The binder covers a largely polar surface on a Pseudomonadota transcriptional regulator with an XRE-family HTH domain. A short loop and the helices flanking it form most of the site, with the end of another helix alongside.

Target sequence: MDLRTGFGLALRQVRTQKELTQEDFSNVSSRTYLSTLERGLKSPTIDKVDALADVLDVHPLTLLALAYSRTQGIKLTQLLANVLIEAEPFDG

The starting antibody Fv: VH: QVQLVQSGAEVKKPGASVKVSCKASGYTFPGFLTHWVRQAPGQGLEWMGRIGWSEAVLKYAPRLQDRVTMTRDTSTSTVYMELSSLRSEDTAVYYCARLIPLLFDYWGQGTTVTVSS VL: DVVMTQSPLSLPVTLGQPASISCKSSQSVLESDGTERLNWFQQRPGQSPRRLIYEGSKRASGVPDRFSGSGSGTDFTLKISRVEAEDVGVYYCMQSLHVPHTFGQGTRLEIK

Predicted complex (target, then binder):
Amino acid sequence: MDLRTGFGLALRQVRTQKELTQEDFSNVSSRTYLSTLERGLKSPTIDKVDALADVLDVHPLTLLALAYSRTQGIKLTQLLANVLIEAEPFDG
Amino acid sequence: QVQLVQSGAEVKKPGASVKVSCKASGYTFPGFLTHWVRQAPGQGLEWMGRIGWSEAVLKYAPRLQDRVTMTRDTSTSTVYMELSSLRSEDTAVYYCARLIPLLFDYWGQGTTVTVSS
Amino acid sequence: DVVMTQSPLSLPVTLGQPASISCKSSQSVLESDGTERLNWFQQRPGQSPRRLIYEGSKRASGVPDRFSGSGSGTDFTLKISRVEAEDVGVYYCMQSLHVPHTFGQGTRLEIK
């Protein structure tokens, strides 16, 4: 699957698991736009991902990691381990 | 095993305030909504509001919004519901609940609040 | 507020027989993603409520399969295929699409 679809599925998964409706995001996104994101029809900006994650009460990296895990078919734990290794030379 | 443990029964005069606590004991699931629901004697259930981690998901029943405040203390895994300007019709059992799909729902034991002159 | 109307309000049932409780909402509880935001709760005498059904038809964890939910939009039904003594209590529907979330009046199930 592509990344937009993976993000949409991750977004819907976290939202439904938290028992939030699409309307609960009205301060940061229209219900129509949120539906479009969940169906994988649009890519959100970085600022939008941050705003959505705030409503979901997760770190924005959690949402993105779930999206990439779905898209690439890799376990979340392995994905995060790979990211930590890759990021180490750039960590201040 | 997770349990929601609420503070003890309260007797109040009209016009006073009450603050009920709801503490998760055992492993908790941070970032899930906590709902407050009350039940007057012999009556049905009334949803009062819900609180999560984000301010954006904090919602109060409009009929109570001027008198109810819900807060949380993440360091103690405790949620609070404060109801001010108490009236006799606020006499009820007050429940906190975490409703988590695909896992177990968790309910507090209930806190009886009696408002009498 | 969305009004949730249950019928019947009192439901005497013979052990081992089926029971059915209706819940009607004054507005649709269907979210645009196709999810029915309708829950069923059971409250046994002297106990806190317990959720039986979420999203209209999905059983909560640990709920026996004799409980089933169906319906859509504004009309929902909770069915118990064979009533057992432990099923005595009050049953509530609740919608969670609209704020405030609202409960039905309750249906008292008793063994006759």
């Amino acid at each position: 699957m592509d990344l937009r679809t993976g993000f949409g599925l991750a977004l819907r998964q976290v939202r439904t698991q938290k028992e939030l409706t699409q309307e609960d995001f009205s301060n940061v996104s229209s219900r129509t736009y949120l539906s479009t994101l969940e169906r994988g029809l649009k890519s959100p900006t970085i600022d939008k991902v941050d705003a959505l994650a705030d409503v979901l009460d997760v770190h924005p990296l959690t949402l993105l990691a779930l999206a990439y895990s779905r898209t690439q078919g890799i376990k979340l734990t392995q994905l995060l381990a790979n990211v930590l290794i890759e990021a180490e030379p750039f960590d201040g | 095993q997770v349990q929601l443990v609420q503070s003890g029964a309260e007797v109040k005069k009209p016009g006073a305030s009450v603050k009920v606590s709801c503490k998760a004991s055992g492993y908790t699931f941070p970032g899930f909504l906590t709902h407050w629901v009350r039940q007057a004697p012999g009556q049905g259930l009334e949803w009062m509001g819900r609180i999560g981690w984000s301010e954006a998901v904090l919602k109060y029943a409009p009929r109570l919004q001027d008198r109810v405040t819900m807060t949380r203390d993440t360091s103690t895994s405790t949620v609070y519901m404060e109801l001010s300007s108490l009236r006799s019709e606020d006499t009820a059992v007050y429940y906190c609940a975490r409703l988590i799909p695909l896992l177990f729902d968790y309910w507090g034991q209930g806190t009886t609040v009696t408002v009498s002159s | 507020d969305v009004v949730m109307t249950q019928s019947p309000l009192s439901l005497p049932v013979t052990l081992g027989q089926p029971a059915s409780i209706s819940c009607k909402s004054s507005q649709s509880v269907l979210e645009s993603d196709g999810t029915e935001r309708l829950n069923w709760f059971q409250q046994r005498p002297g106990q806190s409520p317990r959720r039986l059904i979420y999203e209209g038809s999905k059983r909560a964890s640990g709920v026996p399969d004799r409980f089933s939910g169906s319906g859509s939009g504004t009309d929902f039904t909770l069915k118990i295929s064979r009533v057992e003594a432990e099923d005595v209590g009050v049953y509530y529907c609740m919608q969670s699409l609209h704020v405030p979330h609202t409960f039905g009046q309750g249906t008292r199930l008793e063994i006759k």

Numbering runs sequentially along each chain. Binder residues are marked VH or VL, and unmarked residues belong to the target. Initially, VH covers Q17 to L20, D24 and the patch from D54 to D57, while VL meets R12, R15 and E19 to Q22. All structures and binding outcomes here are computational estimates, and none has been measured.

## Design 1: VL R37S

VL R37S shortens an arginine that hydrogen-bonds to the L20 backbone and rests against T21, near the like-charged R15. Predicted affinity falls, so the starting design stays. The mutant cannot be placed reliably on the target, leaving no contacts to explain the result.

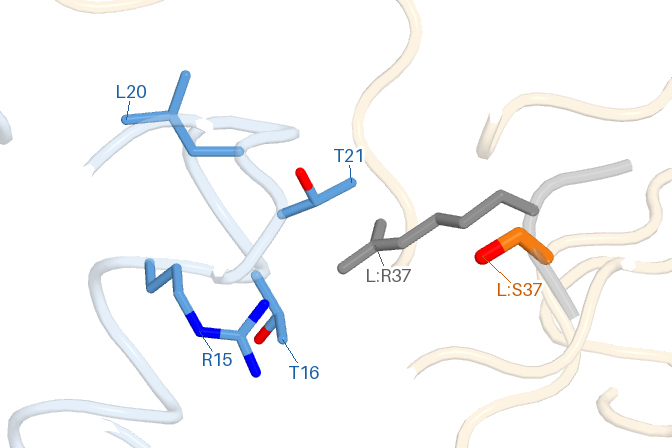
VL R37S beside R15, L20 and T21, with the old side chain gray, the new one orange and target residues blue. Each close-up shows one of several predicted models, with close polar atoms joined by dashes; the description keeps to bonds found in a majority of the models.

## Design 2: VL D33E + T35N

VL D33 forms salt bridges with R12 and R15 but lies near the acidic E38, while VL T35 grazes R12. With VL D33E + T35N, predicted binding is improved, and both mutations are kept. VL E33 packs against S35 and hydrogen-bonds to it, VL N35 brushes T16, and VH L102 gains contact with Q17. The longer acid may reach a useful polar partner, although either mutation could be responsible.

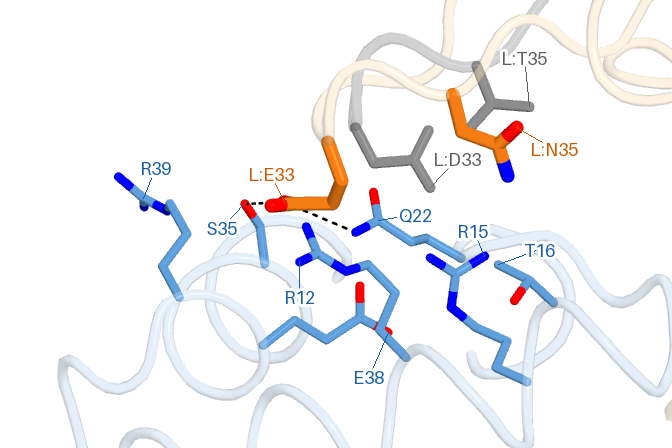
VL D33E + T35N with R12, R15, T16, S35 and E38.

## Design 3: VH G52M

VH G52M adds a side chain at a CDR-H2 position with no lasting target contact. Computed binding goes up, making this the best design so far. The methionine lies against L56, while VH S54 gains a hydrogen bond to the D54 backbone and VL R37 packs against T21. A flexible, nonpolar side chain probably fills space that glycine leaves empty.

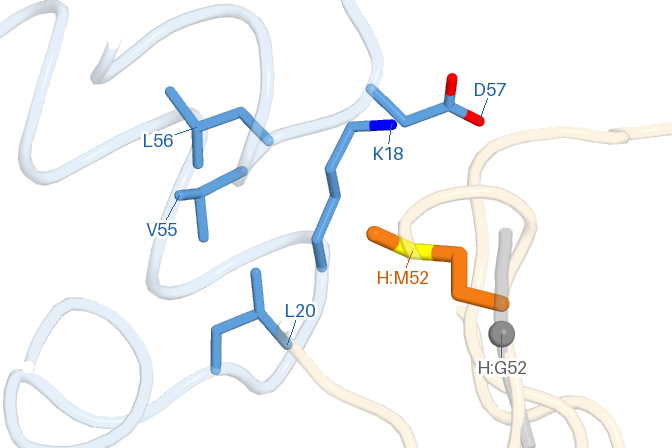
VH G52M among L20, V55, L56 and D57.

## Design 4: VH G31S + L103F + D105M and VL E33D

This design combines VH G31S + L103F + D105M with VL E33D. Of the old heavy-chain residues, only VH G31 engages the target, through a backbone hydrogen bond to K18. VL E33 by now pairs with R12 and R39 and bonds to S35.

Predicted affinity rises, and all four mutations carry forward. VH S31 keeps the K18 bond and adds one to D57. VH F103 spreads over T16, Q17 and E19, VH L99 meets E19, and VL D33 pairs with R15. VH M105 stays off the target. The new hydroxyl and aromatic ring plausibly outweigh packing lost elsewhere, but neither is tested alone.

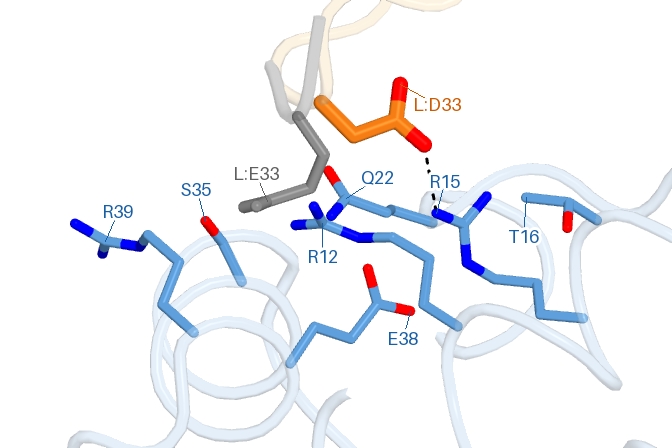
VL E33D with R12, R15, S35, E38 and R39.

## Design 5: VH S31G and VL E31Y + N35T

VH S31G removes the hydroxyl beside D57, and VL E31Y + N35T replaces a glutamate paired with R15 and an asparagine skimming T16. Predicted binding is reduced, and the set is dropped. VL Y31 retains contact with T21 and Q22 and bonds to E23, while VH G31 reaches K18 and D57 through its backbone. The R15 salt bridge of VL E31 is gone, as is the bond from VL S32 to Q22, and those losses may outweigh the gains.

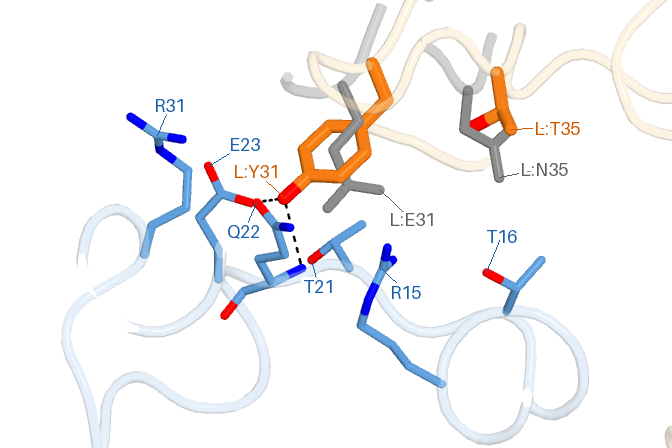
VL E31Y + N35T near R15, T16, T21, Q22 and E23.

## Design 6: VH I100G

VH I100G strips a CDR-H3 side chain that has no stable target contact. Computed binding goes down, so isoleucine stays. The glycine backbone bonds to E19, and other contacts form with E19 and Q17, but VH F103 leaves T16 and Q17, and VH L99 leaves E19. In this setting, the loop seems to rearrange at the cost of useful packing.

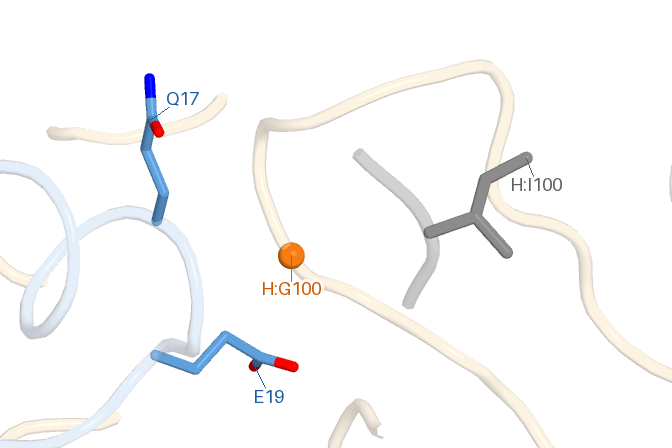
VH I100G near Q17 and E19, with the old binder laid onto the new pose.

## Design 7: VH S54N + A56Y + V57F and VL S32H

VH S54N + A56Y + V57F enlarges residues that touch the D54 backbone and D57, V55, and L20, respectively. VL S32H replaces a serine bonded to Q22. Predicted affinity falls sharply, and none is kept. VH N54 bonds to the V55 backbone, VH Y56 extends to N27 and V28, and VH F57 to D24 and F25. VL H32 exchanges Q22 for R31. Broader contact need not mean a better fit, and losing the serines' hydrogen bonds may contribute.

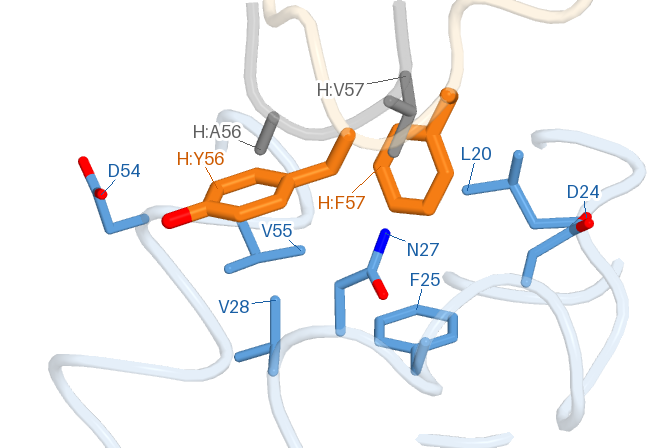
VH A56Y + V57F with L20, D24, F25, N27, V28 and V55.

## Design 8: VH S54N + A56V and VL E31D

VH S54N + A56V alters residues facing D54, D57 and V55, while VL E31D shortens the acid that contacts R15, T21 and Q22. Predicted binding is greatly reduced, and the best design so far stands. The new VH residues still reach D54 and V55. VL D31, however, loses its hold on the target, and VL R37 and VL L97 come away from T21. Aspartate may be too short here, though the VH mutations could share the blame.

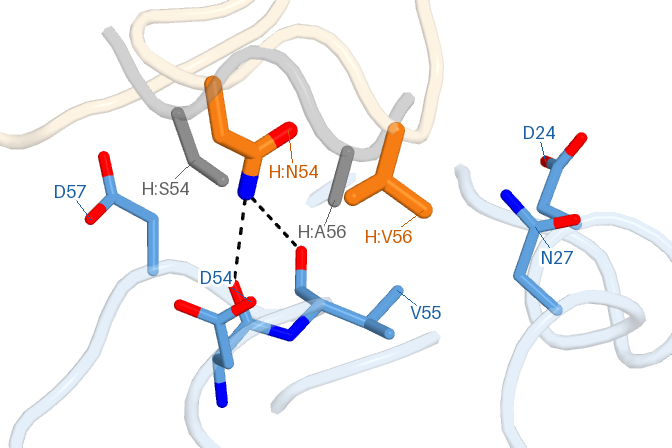
VH S54N + A56V beside D54, V55 and D57.

## Design 9: VH M52V + L99D and VL D33L + R37S

VH M52V + L99D replaces a methionine now only loosely touching the L56 region and a leucine resting on E19. VL D33L + R37S removes partners of R15, L20 and T21. Computed binding goes down steeply, and all four are discarded. No dependable bound structure emerges, so repulsion between VH D99 and E19, or the missing charge beside R15, can only be conjectured.

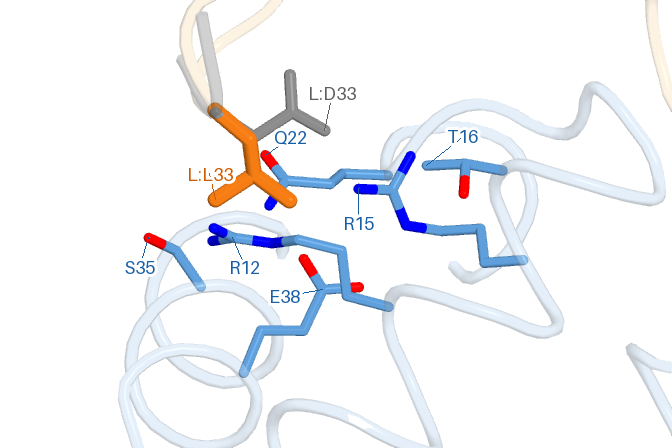
VL D33L near R12, R15 and E38, with the variant laid onto the earlier design's pose.

## Design 10: VL R37K

VL R37K keeps the positive charge of the arginine that contacts the L20 backbone and T21. Predicted binding is essentially unchanged, and arginine is retained. Lysine makes neither contact and still sits near R15. Those contacts therefore look dispensable here, and the earlier serine may have lacked length or charge instead.

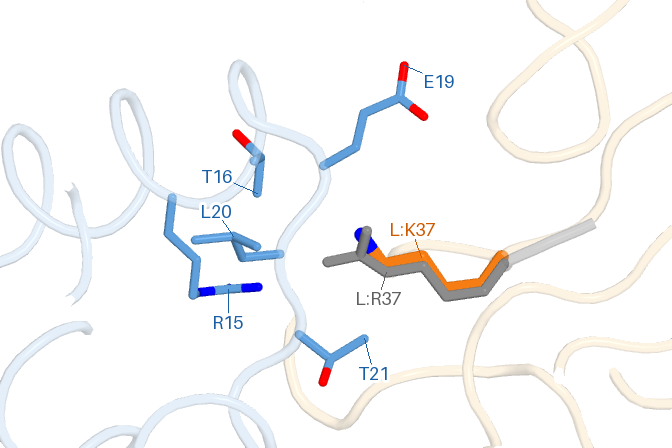
VL R37K with R15, E19, L20 and T21.

## Design 11: VH P30T + W53K + F104E

VH P30T + W53K + F104E changes a tryptophan that just grazes D57 and two residues without steady target contacts. Predicted affinity rises, giving a new best design so far. VH K53 packs against D57 and VH S54 gains contact with V55, while VH T30 and VH E104 remain off the target. Lysine plausibly suits this acidic patch, although no salt bridge appears and the other mutations could act indirectly.

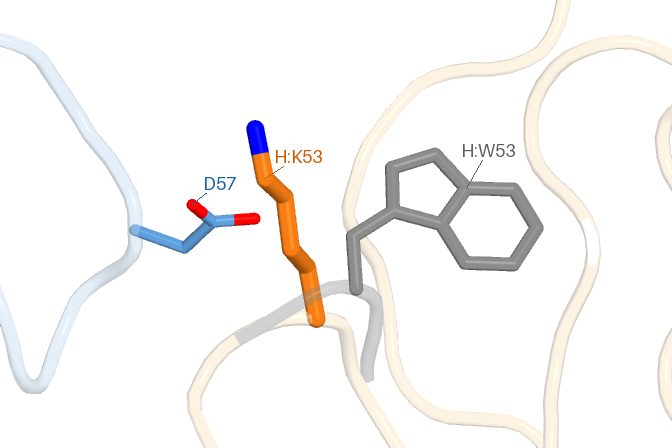
VH W53K beside D57.

## Design 12: VH T34I + K53G + L99G and VL R37K

VH T34I + K53G + L99G changes a noncontacting threonine and removes the side chains lying against D57 and E19. VL R37K replaces the arginine bonded to L20. Computed binding goes down, and the set is rejected. The glycines scarcely reach their partners, VH I34 makes no lasting contact, and both the L20 bond and the bond from VH S31 to D57 disappear. Since VL R37K alone is about neutral in design 10, the VH mutations are the likelier cause.

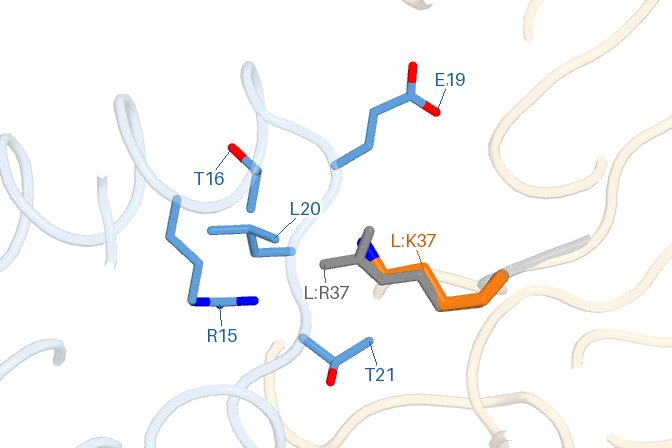
VL R37K near R15, T16, L20 and T21.

## Design 13: VH R50K + S54N

VH R50 forms a salt bridge with D24, and VH S54 bonds to the backbones of D54 and V55. With VH R50K + S54N, predicted binding is reduced, so neither is adopted. VH K50 preserves the bridge, VH K53 gains one with D57, and VH M52 meets L20, but VH N54 disengages. Serine's compact hydroxyl probably fits this helix end better than an amide does.

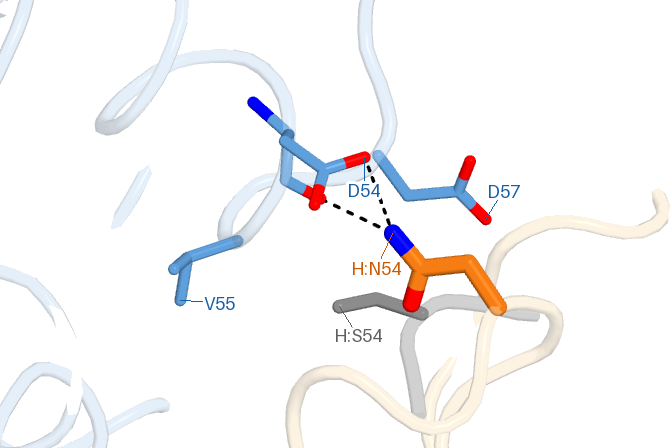
VH S54N with D54, V55 and D57.

## Design 14: VH I100G

VH I100G again removes an isoleucine with no stable target contact. Predicted affinity rises, and the glycine is kept. It touches Q17 only lightly, but the neighboring VH P101 gains a backbone hydrogen bond to that residue, perhaps because the loop can bend more freely. The background differs from that of design 6 only by VH P30T + W53K + F104E, so a mutation's predicted effect can reverse with its context.

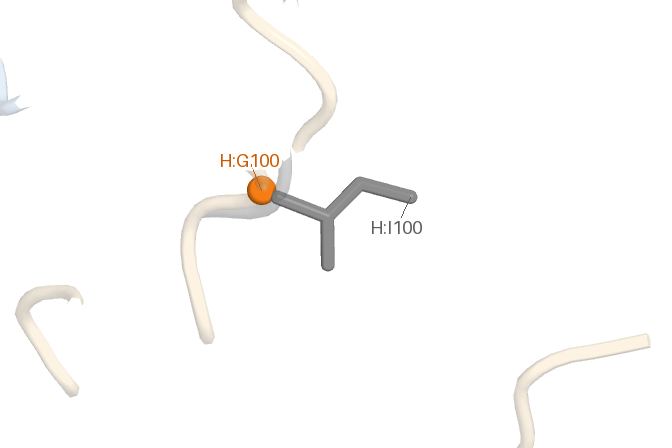
VH I100G, with no target residue close enough to be drawn.

## Design 15: VH L102V

VH L102V trims a leucine that brushes Q17. Computed binding holds about level, and leucine stays. Valine touches Q17 just as lightly, suggesting that little depends on the size difference.

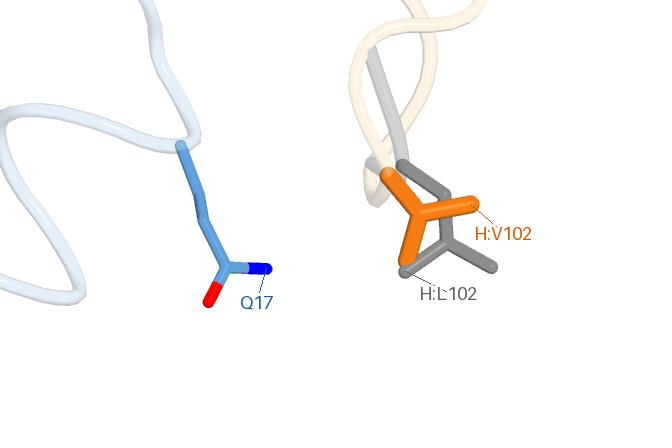
VH L102V beside Q17.

## The resulting design and the target's preferences

Design 14 is the best overall, with predicted binding greatly improved over the start. It carries VH P30T + G31S + G52M + W53K + I100G + L103F + F104E + D105M and VL T35N.

Final sequence: VH: QVQLVQSGAEVKKPGASVKVSCKASGYTFTSFLTHWVRQAPGQGLEWMGRIMKSEAVLKYAPRLQDRVTMTRDTSTSTVYMELSSLRSEDTAVYYCARLGPLFEMYWGQGTTVTVSS VL: DVVMTQSPLSLPVTLGQPASISCKSSQSVLESDGNERLNWFQQRPGQSPRRLIYEGSKRASGVPDRFSGSGSGTDFTLKISRVEAEDVGVYYCMQSLHVPHTFGQGTRLEIK

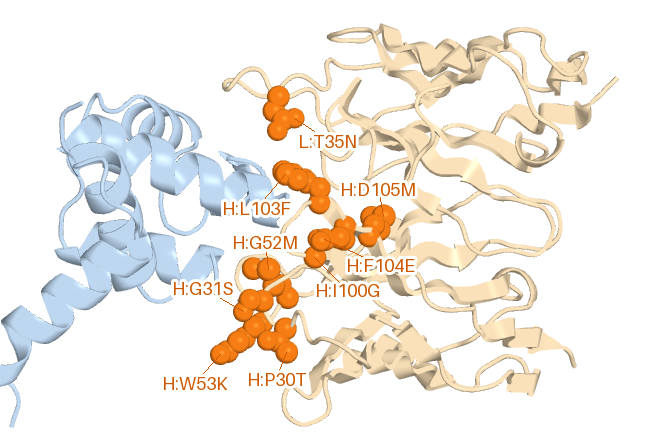
The whole final complex, with the target pale blue, the binder pale orange and side chains that differ from the start as orange spheres.

The predictions favor acids facing R15: glutamate at VL 31, long enough also to engage T21 and Q22, and an acid at VL 33. Between them, VL S32 bonds to Q22. Basic VH R50 and VL R51 pair with D24 and E19, and VL 37 accepts arginine or lysine.

At the center, the favored design places nonpolar VH L33 and VH V57 on L20, VH F32 on K18, VH L99 on E19, VL L97 on T21, and aromatic VH F103 across T16, Q17 and E19. From D54 to D57, it uses small hydroxyls at VH 31 and VH 54, methionine at VH 52 and lysine at VH 53.

The predictions argue against serine at VL 37 and, from combined mutations only, against replacing VL E31, asparagine at VH 54, bulky rings at VH 56 and VH 57, or losing VH L99. Glycine at VH 100 is favored only in the later background, where it adds a backbone bond nearby while VH F103 keeps its packing.